Client: My target is a transcriptional repressor from Thermoprotei, possibly just one domain of it: MEQSEYKKIIDVLKRKGHKITPQRLEIIRVILTERYKHPSLDEILNKVRQRVETVSFSTLYSTIMMLEELNMLKTFEHGGRMRVEADTSPHINIIDTETGKVIDLYDEKLIKEIINKIRSKIGKDVNKLMVNVIVY

The starting design is this 81-residue minibinder: GLIEQVRETYEEIARLAEQAGTHRARILESMAKTILEQAEKTESAGPSSGLTEEQKRAKLENALKEAEGLLAISRDIVAAQ

The predicted pose of the binder on its target:
């Protein structure tokens, strides 16, 4: 579960030559623990600071960029806030602007249909996509 | 004052993000906006907050330092284009 994926991420970062600091460890832990809530960057930092008070926005930025480069998370904008999607399994994010909630729709068949139609429309090899559906 | 400097720093980061037009620059803008909002909350905090004027100043000084750190990254992004 969380511990296994956490260790895998840490091992990848070490192999890529990144320094593993207590600040980065806590950022990664919070991102994984809260991943199904699609937390905003400020929500992540607030929760991280509960255990490691000294974490800076610059450290959060560098950690987010590092994980995004490794395809271990994506960021997306909702409600004027940048949010984190750390669930890499195929799914659709339903963004409800009235409640501010993001709901995950896991439908591999629908995603395959979306990919196939996009391939057909643009004539491009599309094997992975992030689908955000905004509802009112 | 300190809050005005934080606001000016955020505005420059936002301007650079618009100029850069990149996802990375928009992340820095979002973070700078959060810093400014927290700084505005600190500036307007009343006696019930439990913050002394010295604690407020220290928080605002830290906010400015953090915003300036993000500004440096924003400038690097634009310079790399």
């Amino acid at each position: 579960m969380e511990q296994s994926e956490y260790k895998k991420i840490i091992d990848v970062l070490k192999r890529k030559g990144h320094k593993i600091t207590p600040q980065r460890l806590e950022i990664i832990r919070v991102i994984l623990t809260e991943r199904y809530k699609h937390p905003s960057l400020d929500e992540i930092l607030n929760k991280v600071r509960q255990r490691v008070e000294t974490v800076s926005f610059s450290t959060l930025y560098s950690t987010i960029m590092m994980l995004e480069e490794l395809n271990m998370l994506k960021t997306f904008e909702h409600g004027g806030r940048m949010r984190v999607e750390a669930d890499t399994s195929p799914h659709i994010n339903i963004i409800d602007t009235e409640t501010g909630k993001v709901i995950d729709l896991y439908d591999e068949k629908l995603i395959k249909e979306i990919i196939n139609k996009i391939r057909s429309k643009i004539g491009k090899d599309v094997n992975k996509l992030m689908v955000n559906v905004i509802v009112y | 004052g300190l809050i005005e400097q934080v606001r000016e720093t955020y505005e420059e980061i936002a301007r650079l993000a618009e100029q850069a037009g990149t996802h990375r620059a928009r992340i820095l803008e979002s973070m700078a906006k959060t810093i400014l909002e927290q700084a505005e909350k600190t500036e307007s905090a009343g006696p019930s907050s439990g913050l002394t004027e010295e604690q407020k100043r220290a928080k605002l000084e830290n906010a400015l330092k953090e915003a300036e750190g993000l500004l440096a990254i924003s400038r690097d992004i634009v310079a790399a284009q």

Where do they meet?

Consultant: Mainly along the binder's helix 2, with help from helix 3. The target offers a largely hydrophobic patch of Leu41, Phe57, Leu60, Tyr61 and Met65 on its helices, next to Thr75 and Met82 on its strands. Charged residues, including Arg49, Glu77 and Arg81, border the patch. All structures here are computed, and the verdicts on binding come from scoring their interfaces, not from measurement. Each round is compared with the parent, the best design so far.

Client: The first round is p.Lys33His+p.Glu66Lys. How does it fare?

Consultant: It is predicted to be severely damaging, and the model cannot place the binder reliably. The binder's Lys33, on helix 2, only grazes target Gly80, whereas Glu66, on helix 3, forms a salt bridge with target Arg49 and a hydrogen bond to the Phe57 backbone. Putting a positive charge beside Arg49 is the likelier culprit, though the substitutions are not separated.

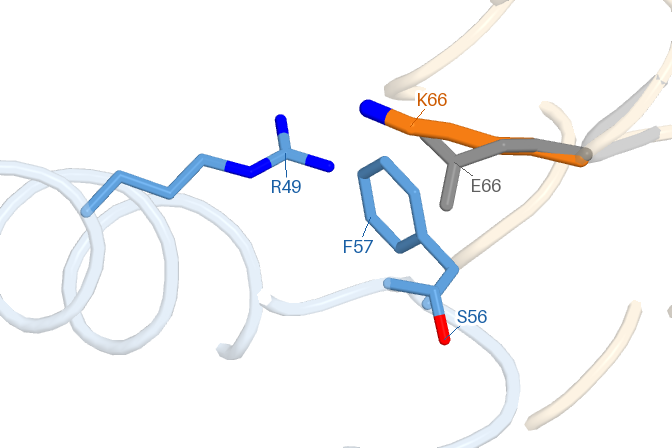
p.Glu66Lys overlaid on the parent's pose near Arg49, Ser56 and Phe57, with the old side chain gray, the new one orange and target residues blue. Here and below, any dashes link polar atoms that lie close in one sampled model; a bond that most other predictions lack is treated as absent in the text.

Client: What about p.Ser30Leu+p.Thr34Ser, both on helix 2?

Consultant: This design is much more likely to bind, by the model, and becomes the parent. Leu30 trades serine's hydrogen bond to the target's Met82 backbone for packing against Glu77 and Met82. Ser34 only brushes target Asp42 and Phe57, which threonine rested against. Leucine may bury more nonpolar surface while serine eases crowding, but neither can take the credit alone.

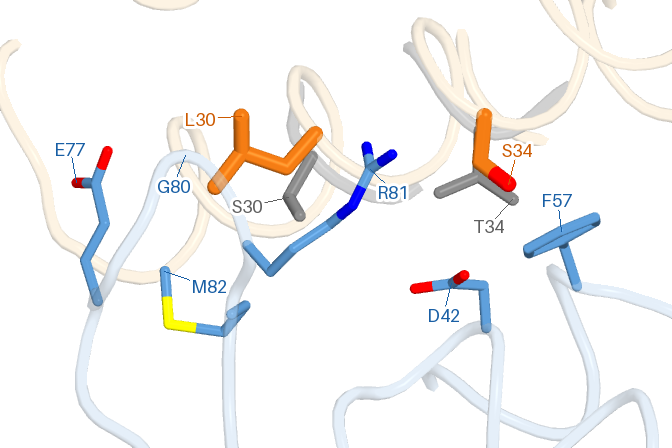
p.Ser30Leu+p.Thr34Ser with target Asp42, Phe57, Glu77 and Met82.

Client: And p.Ile27Asn?

Consultant: The prediction is heavily damaging, with no dependable complex. Ile27, on the binder's helix 2, nestles among target Tyr61, Met65, Thr75 and Met82. Asparagine's polar amide would probably shed water there without finding adequate hydrogen-bond partners.

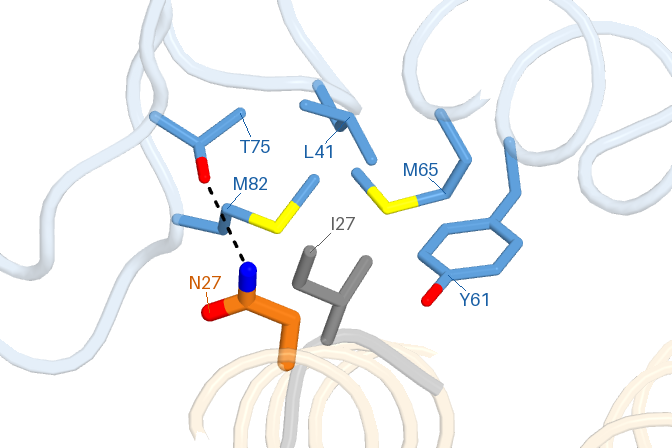
p.Ile27Asn with target Tyr61, Met65, Thr75 and Met82.

Client: How does p.His23Tyr+p.Arg26Gln do?

Consultant: By the model, it is far less likely to bind, and its placement is uncertain. On the parent's helix 2, His23 hydrogen-bonds to target Thr75 and touches Met82, while Arg26 pairs with target Glu77. Tyrosine reaches farther than histidine, and glutamine lacks the charge for a salt bridge. Either could be responsible.

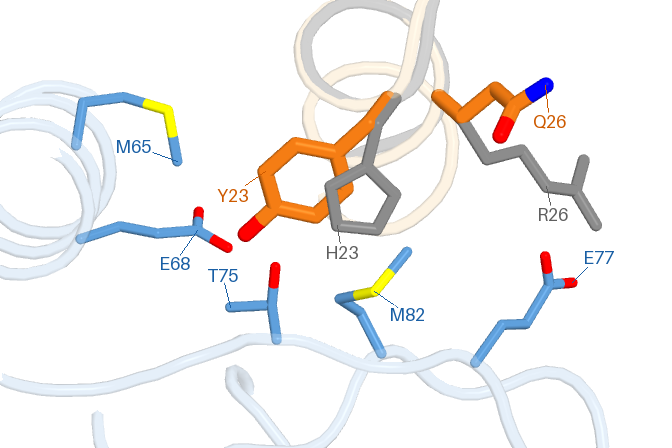
p.His23Tyr+p.Arg26Gln overlaid on the parent's pose near target Thr75, Glu77 and Met82.

Client: Next is p.Arg24Leu+p.Leu28Tyr.

Consultant: That pair is predicted to be very damaging, and no trustworthy arrangement emerges. On helix 2, the binder's Arg24 lies against target Met65 and its Leu28 against target Tyr61. Leucine removes a positive charge near the target's acidic Glu68 and Glu69, and tyrosine may crowd Tyr61. Their effects cannot be told apart here.

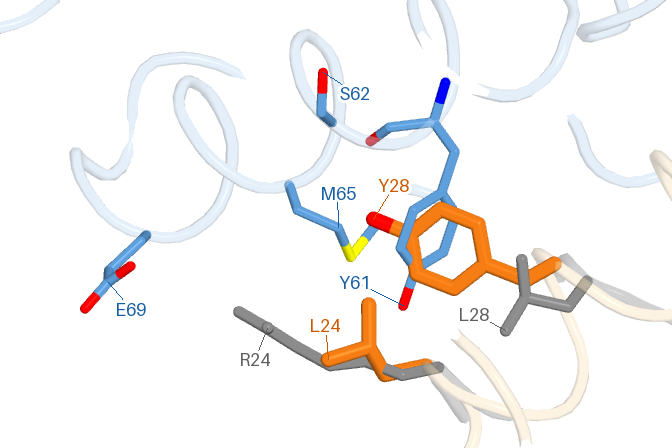
p.Arg24Leu+p.Leu28Tyr overlaid on the parent's pose near target Tyr61, Met65 and Glu69.

Client: What happens with p.Leu30Ala+p.Met31Arg?

Consultant: Binding becomes much less likely, by the model, which finds no convincing fit. The binder's Met31, in the middle of helix 2, reaches among target Leu41, Phe57, Leu60 and Tyr61. Arginine would bring a charge into that oily pocket, while alanine is probably too short to keep Leu30's contacts with target Glu77 and Met82. Both may contribute.

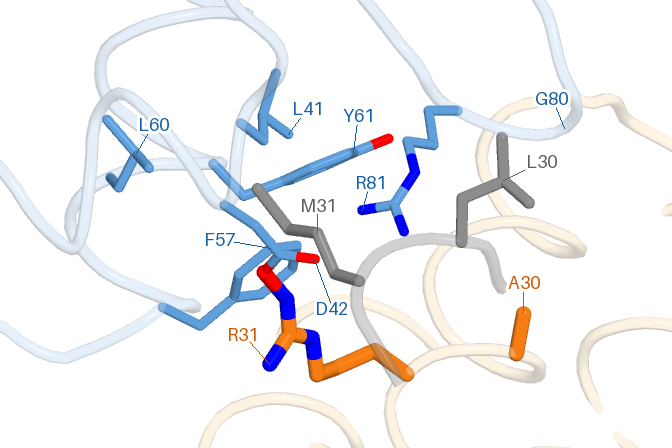
p.Leu30Ala+p.Met31Arg with target Leu41, Phe57, Leu60, Tyr61 and Arg81.

Client: And p.Leu28Trp by itself?

Consultant: It is predicted to be strongly damaging, leaving the complex unresolved. Like the earlier tyrosine, tryptophan replaces a compact side chain against target Tyr61 with a broad, rigid ring. I infer that there is too little room, however well aromatics stack elsewhere.

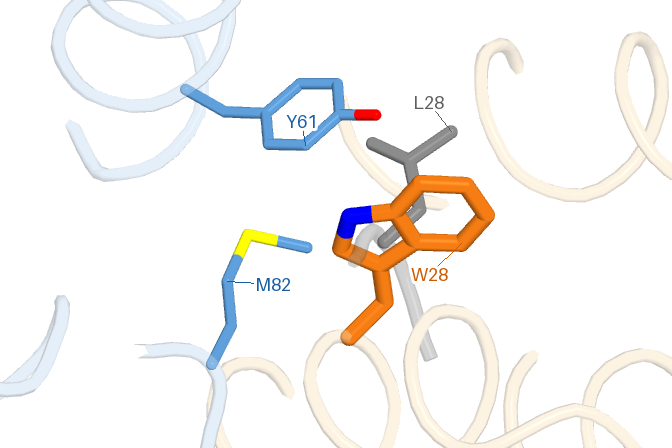
p.Leu28Trp with target Tyr61 and Met82.

Client: What does p.Gln38Met do?

Consultant: It makes the design far less likely to bind, by the model, with no reliable docking. The binder's Gln38, late in helix 2, has only a glancing contact with target Asn46. A polar side chain may suit that rim better, but the contacts do not explain so large an effect.

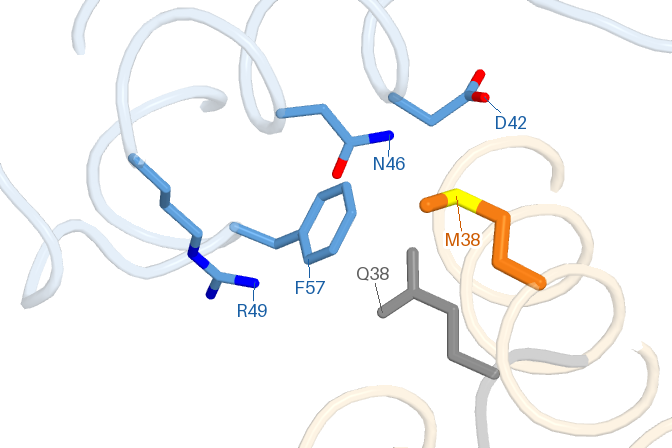
p.Gln38Met with target Asp42, Asn46, Arg49 and Phe57.

Client: How about p.Arg26Phe?

Consultant: This substitution is predicted to be highly damaging, and the binder's position becomes doubtful. Phenylalanine cannot replace Arg26's salt bridge to target Glu77. Glutamine also removed that charge, but this time the change stands alone, which strengthens the inference that the ion pair matters.

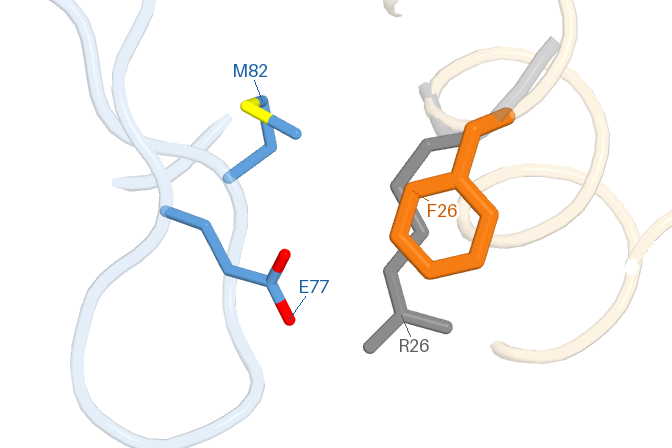
p.Arg26Phe overlaid on the parent's pose near target Glu77 and Met82.

Client: Then comes p.Glu37Asp+p.Glu66Leu.

Consultant: The model rates it much less likely to bind and settles on no clear complex. The parent's Glu37, on helix 2, bridges to target Arg81, and its Glu66 to target Arg49. Aspartate keeps the charge with less reach, while leucine can form neither the salt bridge nor the hydrogen bond to the target's Phe57 backbone. The blame cannot be divided.

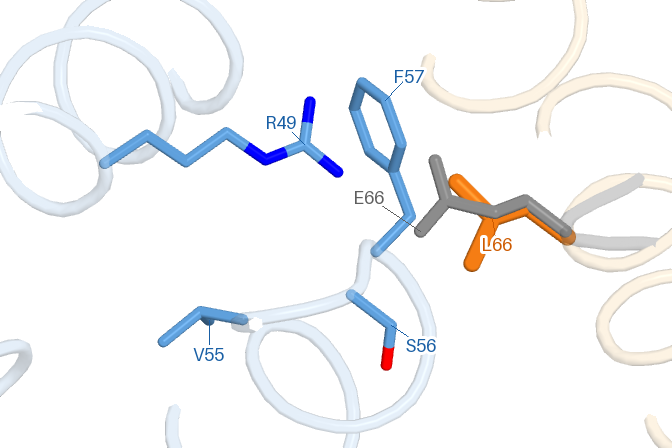
p.Glu66Leu overlaid on the parent's pose near target Arg49, Ser56 and Phe57.

Client: What is the verdict on p.Ser34Val?

Consultant: Severely damaging, in the prediction, with no credible placement. The binder's Ser34 lightly touches target Asp42 and Phe57. Valine is shaped like the original threonine but lacks the hydroxyl that threonine and serine share, so a small polar group may be what suits the neighborhood of Asp42.

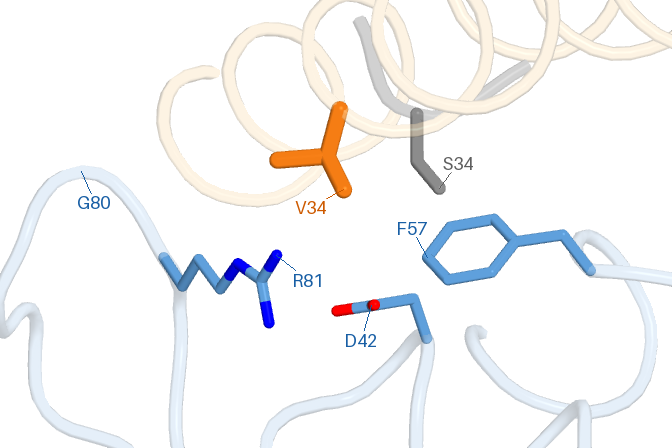
p.Ser34Val with target Asp42, Phe57, Gly80 and Arg81.

Client: And p.Leu70Ile, on helix 3?

Consultant: That variant is far less likely to bind, by the model, and cannot be positioned with confidence. The binder's Leu70 leans on target Phe57. Isoleucine is equally large but branches nearer the backbone, which could spoil the fit or the helix. The contacts alone do not account for the size of the drop.

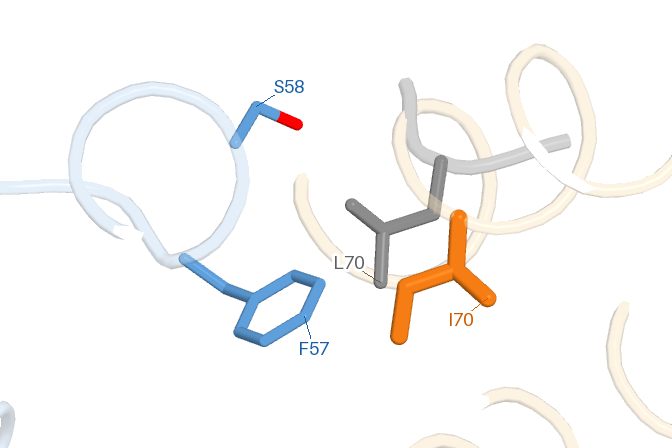
p.Leu70Ile with target Phe57 and Ser58.

Client: What about p.His23Trp?

Consultant: It is predicted to be very damaging, and the binder shifts on the target. Trp23 spreads over target Thr75, Phe76, Glu77 and Met82 but loses histidine's hydrogen bond to Thr75. The binder's Arg24 leaves target Met65, gaining a salt bridge with Glu68, a hydrogen bond to Thr75 and contact with Met82. Meanwhile the binder's Ile27 parts from target Tyr61 and Met65. The new contacts apparently fail to repay what is lost on the hydrophobic patch.

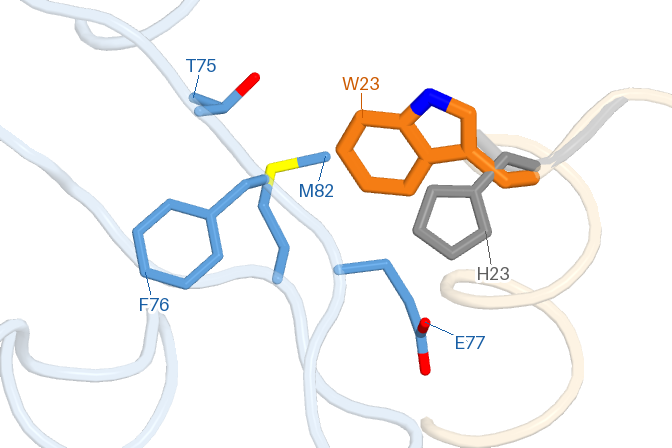
p.His23Trp with target Thr75, Phe76, Glu77 and Met82, the parent overlaid on the new pose.

Client: How does p.Arg26Asn+p.Glu66Trp fare?

Consultant: Its chance of binding falls steeply, by the model, and no firm arrangement appears. The binder loses the charges that pair with target Glu77 and Arg49, and tryptophan adds bulk near target Ser56 and Phe57. The outcome fits earlier rounds at both positions without isolating either.

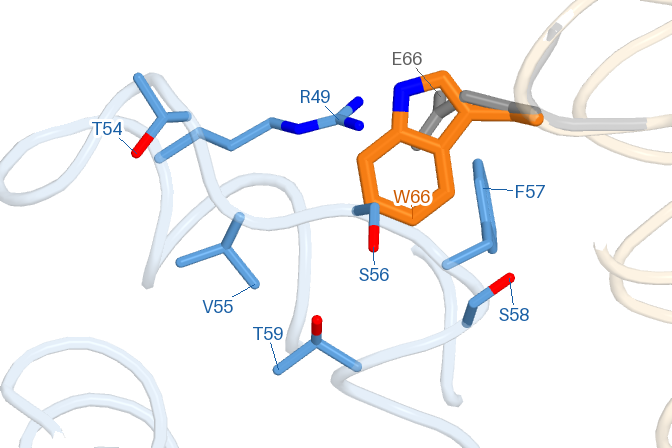
p.Glu66Trp overlaid on the parent's pose near target Arg49, Ser56 and Phe57.

Client: And p.Leu30Phe+p.Glu66Gly?

Consultant: Together they are predicted to be heavily damaging, with the binding geometry left uncertain. Phenylalanine may be too bulky for Leu30's place against target Glu77 and Met82. However, glycine removes the acid facing target Arg49 and can loosen helix 3, so the ring is not necessarily at fault.

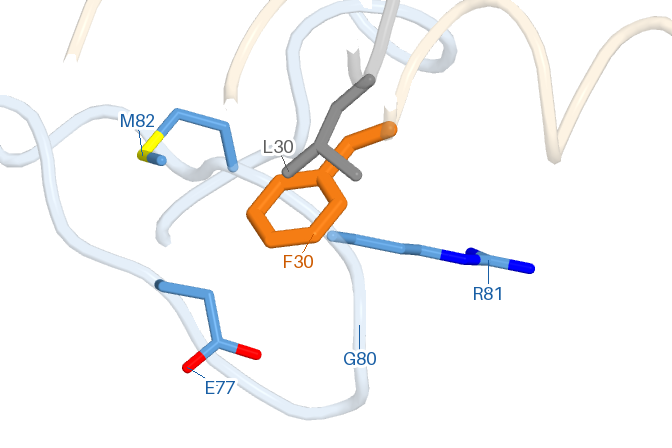
p.Leu30Phe with target Glu77, Gly80, Arg81 and Met82.

Client: What does p.Glu66Asp do?

Consultant: It is predicted to be advantageous and becomes the parent, carrying Leu30 and Ser34 along. Asp66 keeps the salt bridge to target Arg49 and the hydrogen bond to the Phe57 backbone, and now nestles against Phe57 instead of Ser56. The shorter acid may hold the same partners with less flexibility to give up.

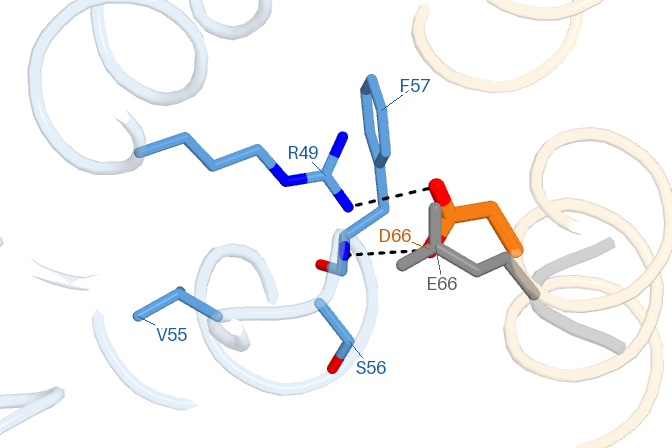
p.Glu66Asp with target Arg49, Val55, Ser56 and Phe57.

Client: How about p.His23Val+p.Leu30Tyr?

Consultant: Against the new parent, it is much less likely to bind, by the model, and lacks a dependable placement. Valine cannot make His23's hydrogen bond to target Thr75. Tyrosine may overfill the space where the binder's Leu30 now meets target Glu77, Gly80, Arg81 and Met82. Either might be enough.

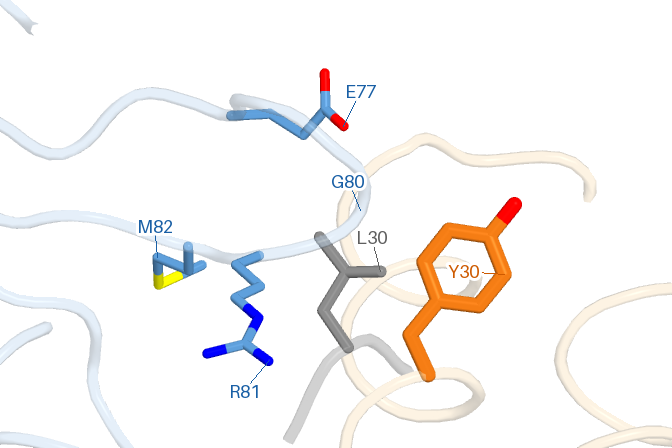
p.Leu30Tyr with target Glu77, Gly80, Arg81 and Met82.

Client: And p.Leu30Lys?

Consultant: The prediction is strongly damaging, with no well-defined complex. Lysine could in principle pair with target Glu77, but it would also approach target Arg81 and give up leucine's branched, nonpolar shape against Met82. That suggests packing serves this position better than added charge.

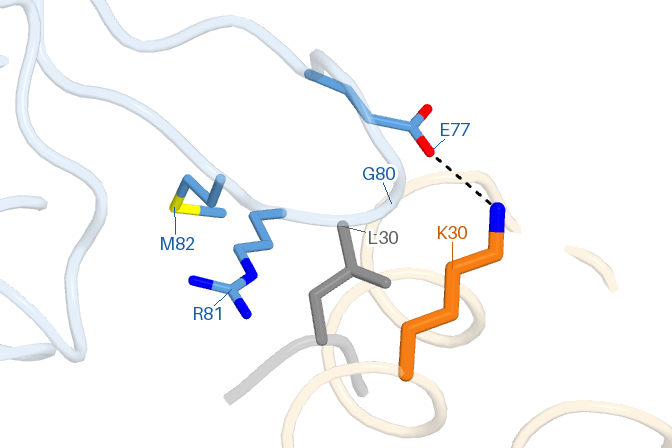
p.Leu30Lys with target Glu77, Gly80, Arg81 and Met82.

Client: Which design is best overall?

Consultant: The one carrying p.Ser30Leu+p.Thr34Ser+p.Glu66Asp. By the model, it has a confident interface and is far more likely to bind than the starting design.

Its sequence is: GLIEQVRETYEEIARLAEQAGTHRARILELMAKSILEQAEKTESAGPSSGLTEEQKRAKLENALKDAEGLLAISRDIVAAQ

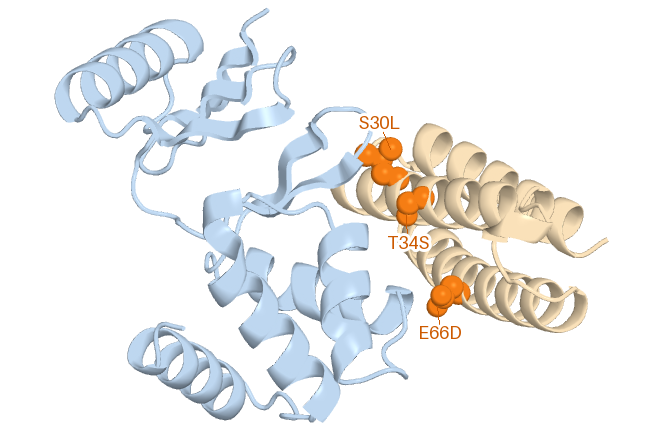
The whole final complex, with the target pale blue, the binder pale orange and side chains that differ from the start as orange spheres.

Client: So what does this target want from a binder?

Consultant: The predictions favor a closely fitted, nonaromatic hydrophobic core. The binder's Ile27 and Met31 cover the target patch around Tyr61, Leu28 meets Tyr61 itself, Leu70 meets Phe57, and Leu30 lies along the strands at Met82. Binder Ile35 and Ile73 add packing but are never varied.

Around that core, they favor matched polar partners: binder His23 for target Thr75, Arg26 for Glu77, and an acid at 66, preferably aspartate, for Arg49 and the Phe57 backbone. Binder position 34 seems to suit a small hydroxyl side chain. The binder's Glu37, paired with target Arg81, and Arg24, against target Met65, are worth keeping, though each is changed only alongside another substitution.

The predictions argue against polar or charged side chains in the core, larger rings at binder positions 23 and 28, and neutralizing the salt bridges. Even mild-looking substitutions such as p.Leu70Ile and p.Gln38Met are predicted to be very damaging, so similar size or sparse contact is no guarantee that a change will be tolerated.